The target is a transcriptional regulator from Achromobacter: MMNLDDSGHYGPSYPALKRAIALARTQEALARILGVTQPAINKMLRSKAPLGAHHCVRIMAQLGISRQELRPTDFWEVWPDLPRPLSTASGDNTSSNQP

The starting binder is an antibody Fv: VH: EVQLVESGGGLVQPGGSLRLSCAASGFTFSDSWMNWVRQAPGKGLEWVGEIKNNNGVITTHYAESVKGRFTISRDDSKNSLYLQMNSLKTEDTAVYYCAREVIILTPDDVGFSYFDPWGQGTTVTVSS VL: DIVMTQTPLSLSVTPGQPASISCKSSQSFDSEFDFKYLNWVLQKPGQSPQRLIYEVSNRASGVPDRFSGSGSGTDFTLKISRVEAEDVGVYYCMQMGELITFGQGTKLEIK

Heavy- and light-chain residues carry the prefixes H: and L:, while target residues have none. Numbering runs sequentially along each chain. All structures and binding effects here are computed, not measured.

The site spans several helices and the loop holding R25 and T26. Initially, R25 forms salt bridges with H:E50 and H:E101, R32 pairs with L:E98, and H:W33 rests on L23. Each variant is compared with the baseline, the best design so far, and its changes carry forward only if it becomes the new baseline.

Q: What does H:V57W + L:F33L + L:Y37W do?

A: It is expected to reduce affinity. In the baseline, H:V57 lies against Q62 and G64, L:F33 against Q27 and L45, and L:Y37 against R25. The tryptophans may be too bulky, but the variant has no reliable pose to confirm this.

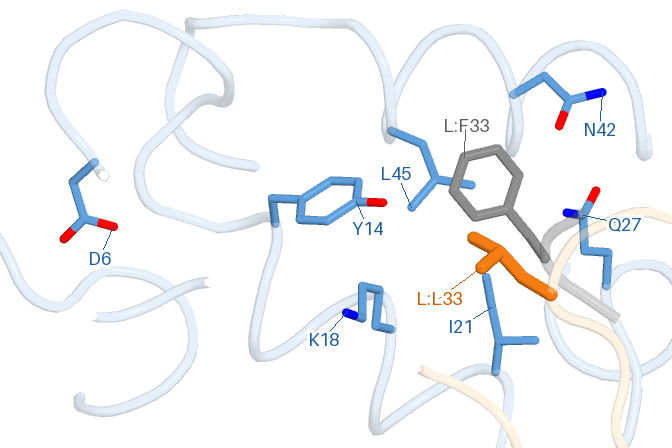
L:F33L is shown with Y14, Q27 and L45, with the old side chain gray, the new one orange and target residues blue. Only one of the repeated predictions is pictured each time, with dashes for its possible hydrogen bonds; the discussion ignores those that don't recur across predictions.

Q: How does H:E50D + H:N54T + L:S31A fare?

A: The modelled interaction gets weaker. The original residues bridge to R25, rest on L63 and graze Q27, respectively. Aspartate keeps the charge with less reach, but the new contacts are too uncertain to single out a cause.

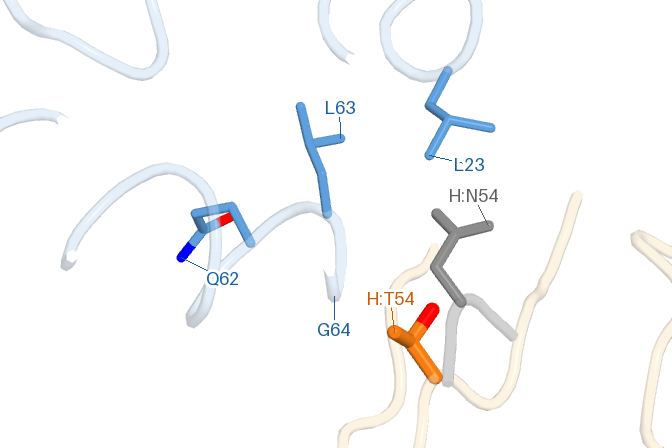
H:N54T is overlaid on the baseline pose near L23, Q62, L63 and G64.

Q: What follows from H:K52T + H:P107L + L:S31Y?

A: The combination is computed to be unfavorable. H:K52 hydrogen-bonds to the L23 backbone, the H:P107 backbone bonds to K18, and L:S31 brushes Q27. Replacing proline might loosen CDR-H3, though the variant cannot be placed with confidence.

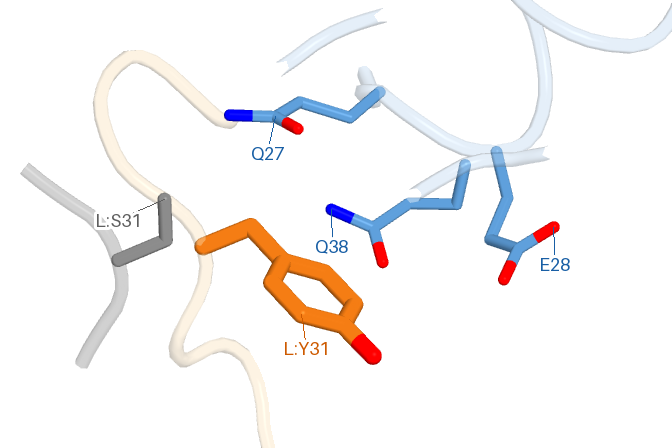
L:S31Y is shown with Q27, E28 and Q38.

Q: What about H:I103L + H:I104V?

A: This pair is expected to enhance affinity and becomes the baseline. Neither isoleucine had a steady contact. H:L103 now grazes A22 and L23, H:V104 still has no consistent partner, and the H:D108 backbone gains a hydrogen bond to K18. The benefit may be indirect, coming from how CDR-H3 settles against the helix.

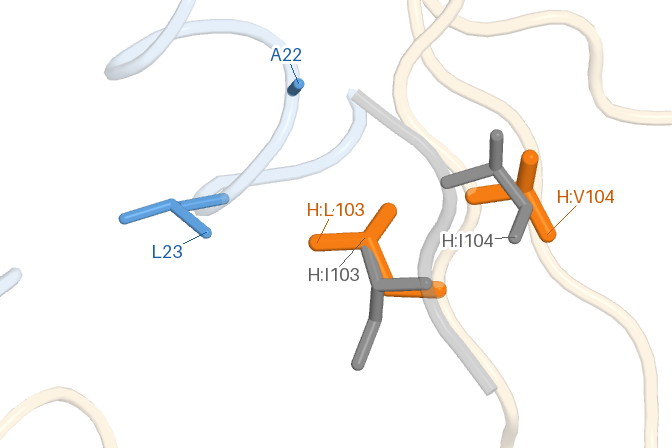
H:I103L + H:I104V appears with A22 and L23.

Q: How does H:L105I + H:G111Y + L:I100V compare?

A: The modelled interaction gets much weaker. H:L105 lightly touched R19 and A22, H:G111 brushed A22, and L:I100 lay against R25. A ring in place of glycine could crowd the loop, but no dependable pose emerges.

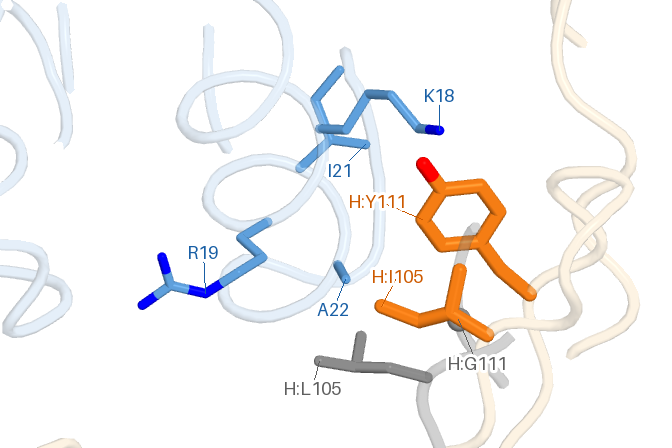
H:G111Y + H:L105I is shown with K18, R19, I21 and A22.

Q: What is the effect of H:N54P + H:D108E?

A: It is computed to be strongly unfavorable. H:N54 sat against L23 and L63, and H:D108 bonded to K18 through its backbone. Proline restricts the backbone and may distort CDR-H2, although the resulting contacts are unresolved.

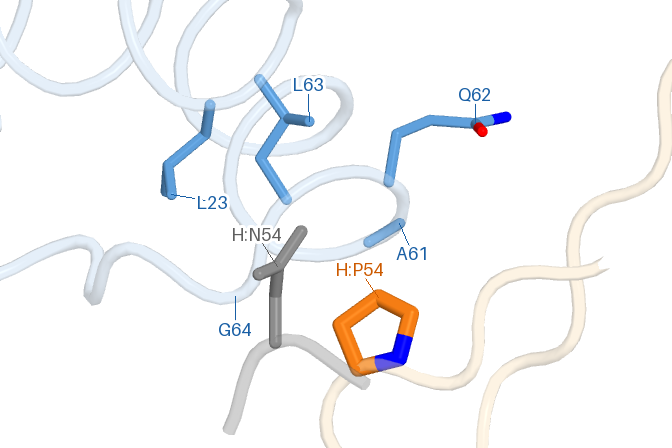
H:N54P appears with L23, Q62, L63 and G64.

Q: What happens with H:E101W + L:F33V + L:M96E?

A: Affinity is expected to fall sharply. The changes remove an acid paired with R25, shrink a side chain resting on Y14 and L45, and put a charge where methionine grazed R25. Without a trustworthy pose, their effects cannot be separated.

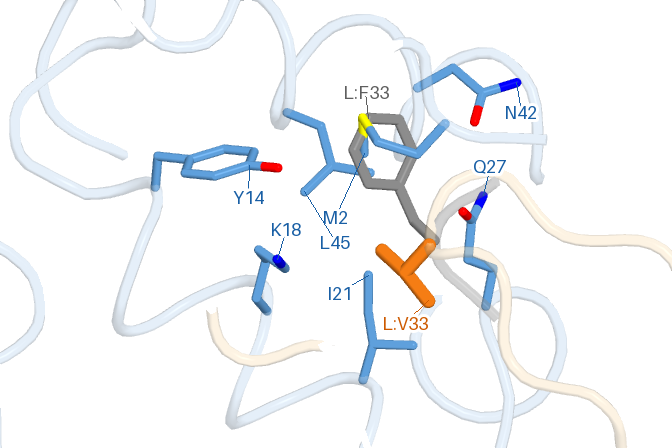
L:F33V is shown with Y14, I21, N42 and L45.

Q: And with H:L105I + H:D109S + L:F35Y?

A: The modelled interaction gets stronger, making this the baseline. H:I105 packs against R19, which leucine only grazed, and H:S109 keeps the contact with K18. L:Y35 loses the packing on A22, while L:Y37 gains a hydrogen bond to that residue's backbone. These gains may outweigh losing the L:E32 salt bridge to R46 and the L:F33 contacts with Y14 and L45.

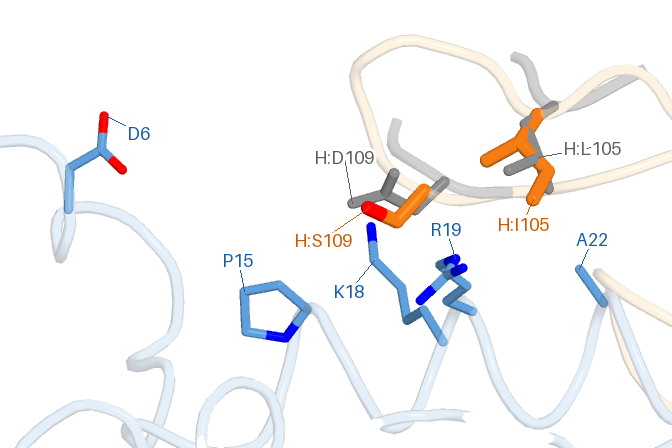
H:D109S + H:L105I appears with P15, K18, R19 and A22.

Q: What does H:E101N + H:F112Y + L:Y35F bring?

A: It is expected to reduce affinity. The pose shifts, L:F35 returns to A22, and H:Y112, like its predecessor, has no steady contact. R25 trades its salt bridges for H:W33 packing and an H:S113 hydrogen bond. L:E32 regains R46, but L:Y37 loses its bond to A22. This mixed exchange offers no clear explanation.

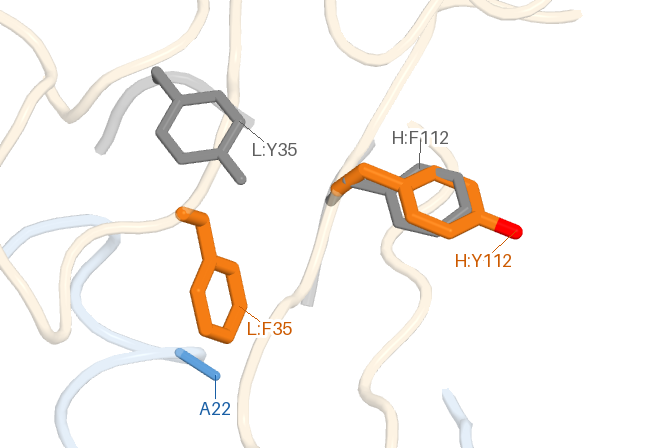
L:Y35F + H:F112Y is shown with A22, the old binder overlaid on the new pose.

Q: How does H:E50D + L:D34S turn out?

A: The pair is computed to be unfavorable. H:D50 still bridges to R25, but L:S34 merely brushes Q27, where aspartate bonded to the Q27 backbone and lay against T26. As the pose moves, H:K52 and L:Y37 also lose bonds to the target backbone. New H:N54 bonds to L63 and G64 apparently do not compensate.

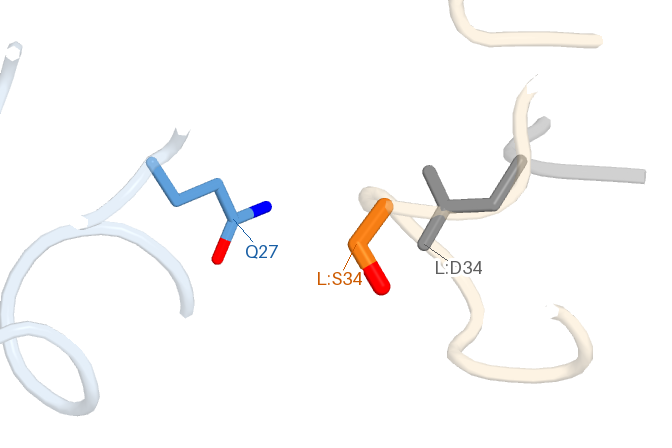
L:D34S is shown with Q27, the old binder overlaid on the new pose.

Q: What comes of L:F33W + L:D34E + L:G97Y?

A: A weaker modelled interaction results. Position L:33 moves from K18 and I21 to L45. L:Y97 trades glycine's backbone bond to R25 for T26 packing and a bond to Q38. L:E34 keeps its charge yet loses T26 and Q27, suggesting that side-chain length matters there.

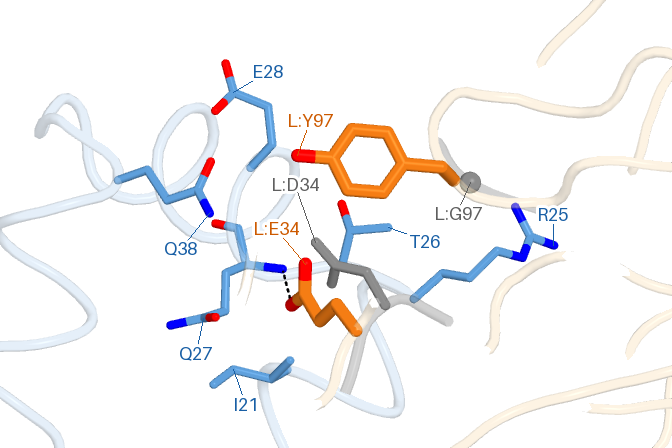
L:G97Y + L:D34E appears with R25, T26, Q27 and Q38.

Q: What does H:E50K + H:E101W + L:G97D do?

A: It is expected to reduce affinity greatly. All three original residues engaged R25, the acids through salt bridges and the glycine through its backbone. Lysine could repel that arginine, although the variant's placement is uncertain.

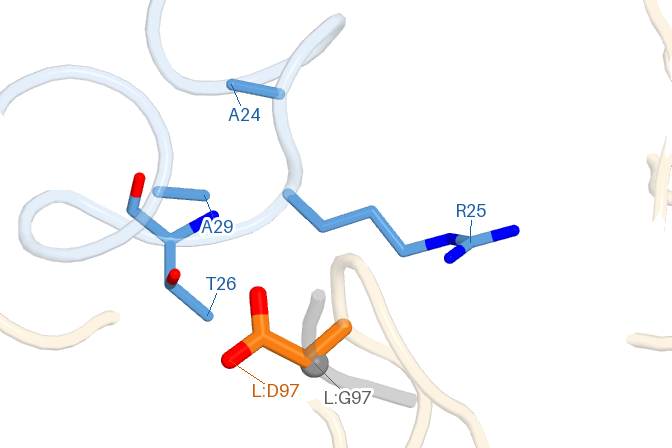
L:G97D is overlaid on the baseline pose near A24, R25, T26 and A29.

Q: How about H:L103I + L:F33I + L:Y37S?

A: This set is computed to be unfavorable. H:I103 loses leucine's faint contacts with A22 and L23, and L:I33 meets Q27 and L45 instead of K18 and I21. L:S37 keeps neither the A22 hydrogen bond nor the R25 packing, probably because serine lacks tyrosine's reach and flat ring.

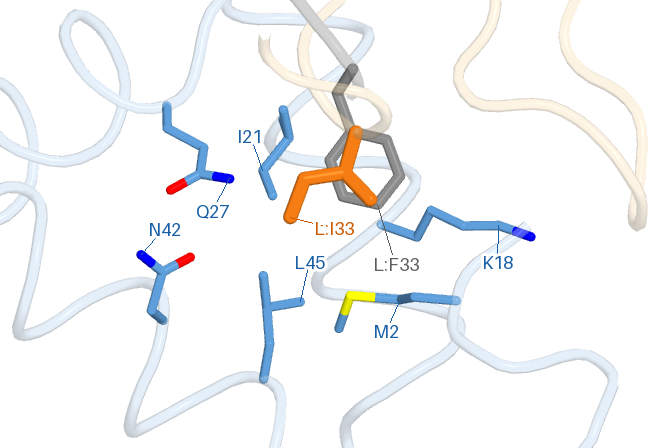
L:F33I is shown with K18, I21, Q27 and L45.

Q: Where does H:E101Q + H:S109D + L:M96L lead?

A: The modelled interaction becomes far weaker. In the baseline, H:E101 pairs with R25, H:S109 rests on K18, and L:M96 skims R25. No convincing pose emerges, so the contacts leave this drop unexplained.

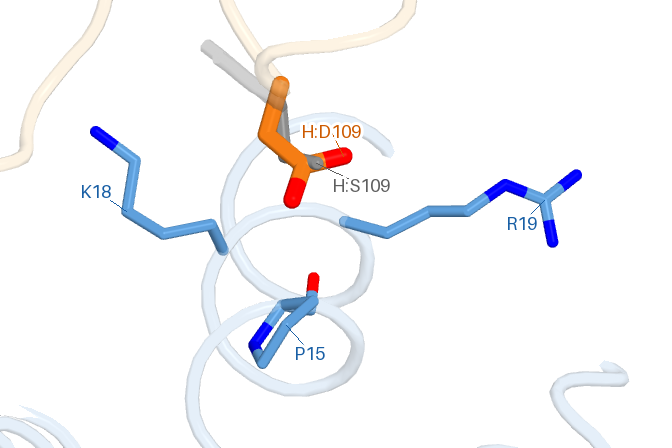
H:S109D appears with P15, K18 and R19.

Q: What is the result of H:L103Y + L:E98Q?

A: A large loss of affinity is expected. H:Y103 sits more fully against A22, but neutral L:Q98 gives up A29 and the R32 salt bridge, only grazing E28. The pose shifts, separating L:D34 from T26 and Q27, and H:I105 from R19. Either the lost charge or the added bulk could be responsible.

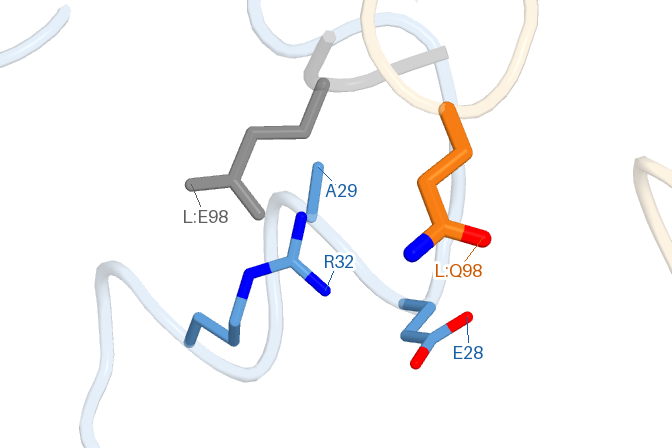
L:E98Q is shown with E28, A29 and R32.

Q: How does H:E101N + H:G111A + L:M96L fare?

A: It is computed to be favorable and becomes the baseline. H:N101 only brushes R25, and H:A111 grazes A22 as glycine did. R25 loses its salt bridges but gains H:W33 packing and hydrogen bonds from H:S113 and the L:L96 backbone. The L:E32 backbone also bonds to Q27.

Neutral partners thus seem able to satisfy this arginine. Both H:E101N and L:M96L appeared earlier in unfavorable sets, so context probably matters, and no single change can take the credit.

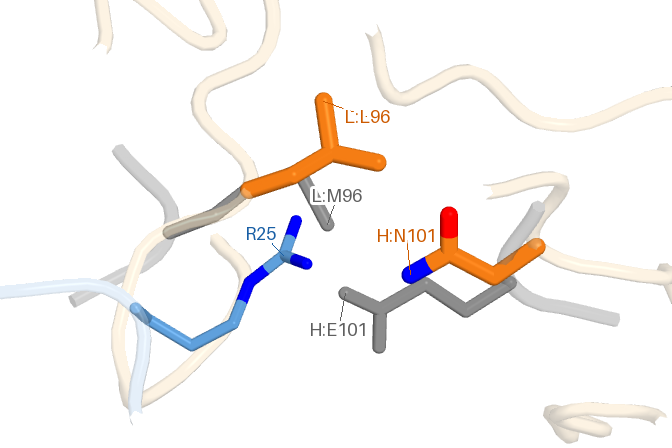
L:M96L + H:E101N is shown with R25.

Q: What happens with L:Y35Q + L:G97Y?

A: The modelled interaction weakens markedly. In this baseline, L:Y35 lies across K18, I21 and A22, while L:G97 just touches R25. Glutamine may cover the helix poorly, and tyrosine may disturb the fit near R25, but the new arrangement is unclear.

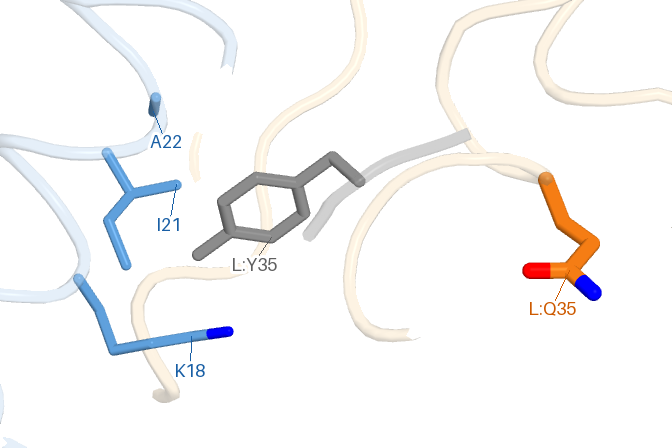
L:Y35Q is overlaid on the baseline pose near K18, I21 and A22.

Q: Which design is best overall?

A: It carries H:E101N + H:I103L + H:I104V + H:L105I + H:D109S + H:G111A + L:F35Y + L:M96L: VH: EVQLVESGGGLVQPGGSLRLSCAASGFTFSDSWMNWVRQAPGKGLEWVGEIKNNNGVITTHYAESVKGRFTISRDDSKNSLYLQMNSLKTEDTAVYYCARNVLVITPDSVAFSYFDPWGQGTTVTVSS VL: DIVMTQTPLSLSVTPGQPASISCKSSQSFDSEFDYKYLNWVLQKPGQSPQRLIYEVSNRASGVPDRFSGSGSGTDFTLKISRVEAEDVGVYYCMQLGELITFGQGTKLEIK

Its modelled interaction is far stronger than the starting design's, and its interface is predicted with moderate confidence.

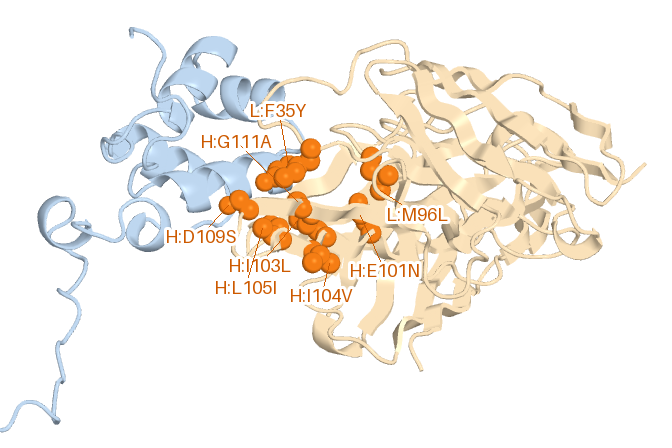
The whole complex shows the target in pale blue and the binder in pale orange, with changed side chains as orange spheres.

Q: What does this target want from a binder?

A: The predictions favor surrounding R25 with aromatic rings at H:W33 and L:Y37, plus hydrogen-bond partners at H:S113 and the L:L96 backbone. An acid at H:101 is dispensable in a suitable context. Nearby, they favor a short aspartate at L:D34 against Q27, and acids at L:E98 and L:E32 facing R32 and R46.

Along the helices, the favored design uses the rings of L:F33 and L:Y35, hydrophobic H:I105 against R19 and A22, and small H:S109 against K18. Compact H:N54, H:N55 and H:V57 cover L23, G64 and Q62, respectively.

The predictions argue against large rings at H:101, H:111 or L:97, proline at H:54, lysine at H:50, and removing the light-chain rings or acids at L:33, L:34, L:35, L:37 and L:98. Because every change came with others, these preferences remain inferences from combinations.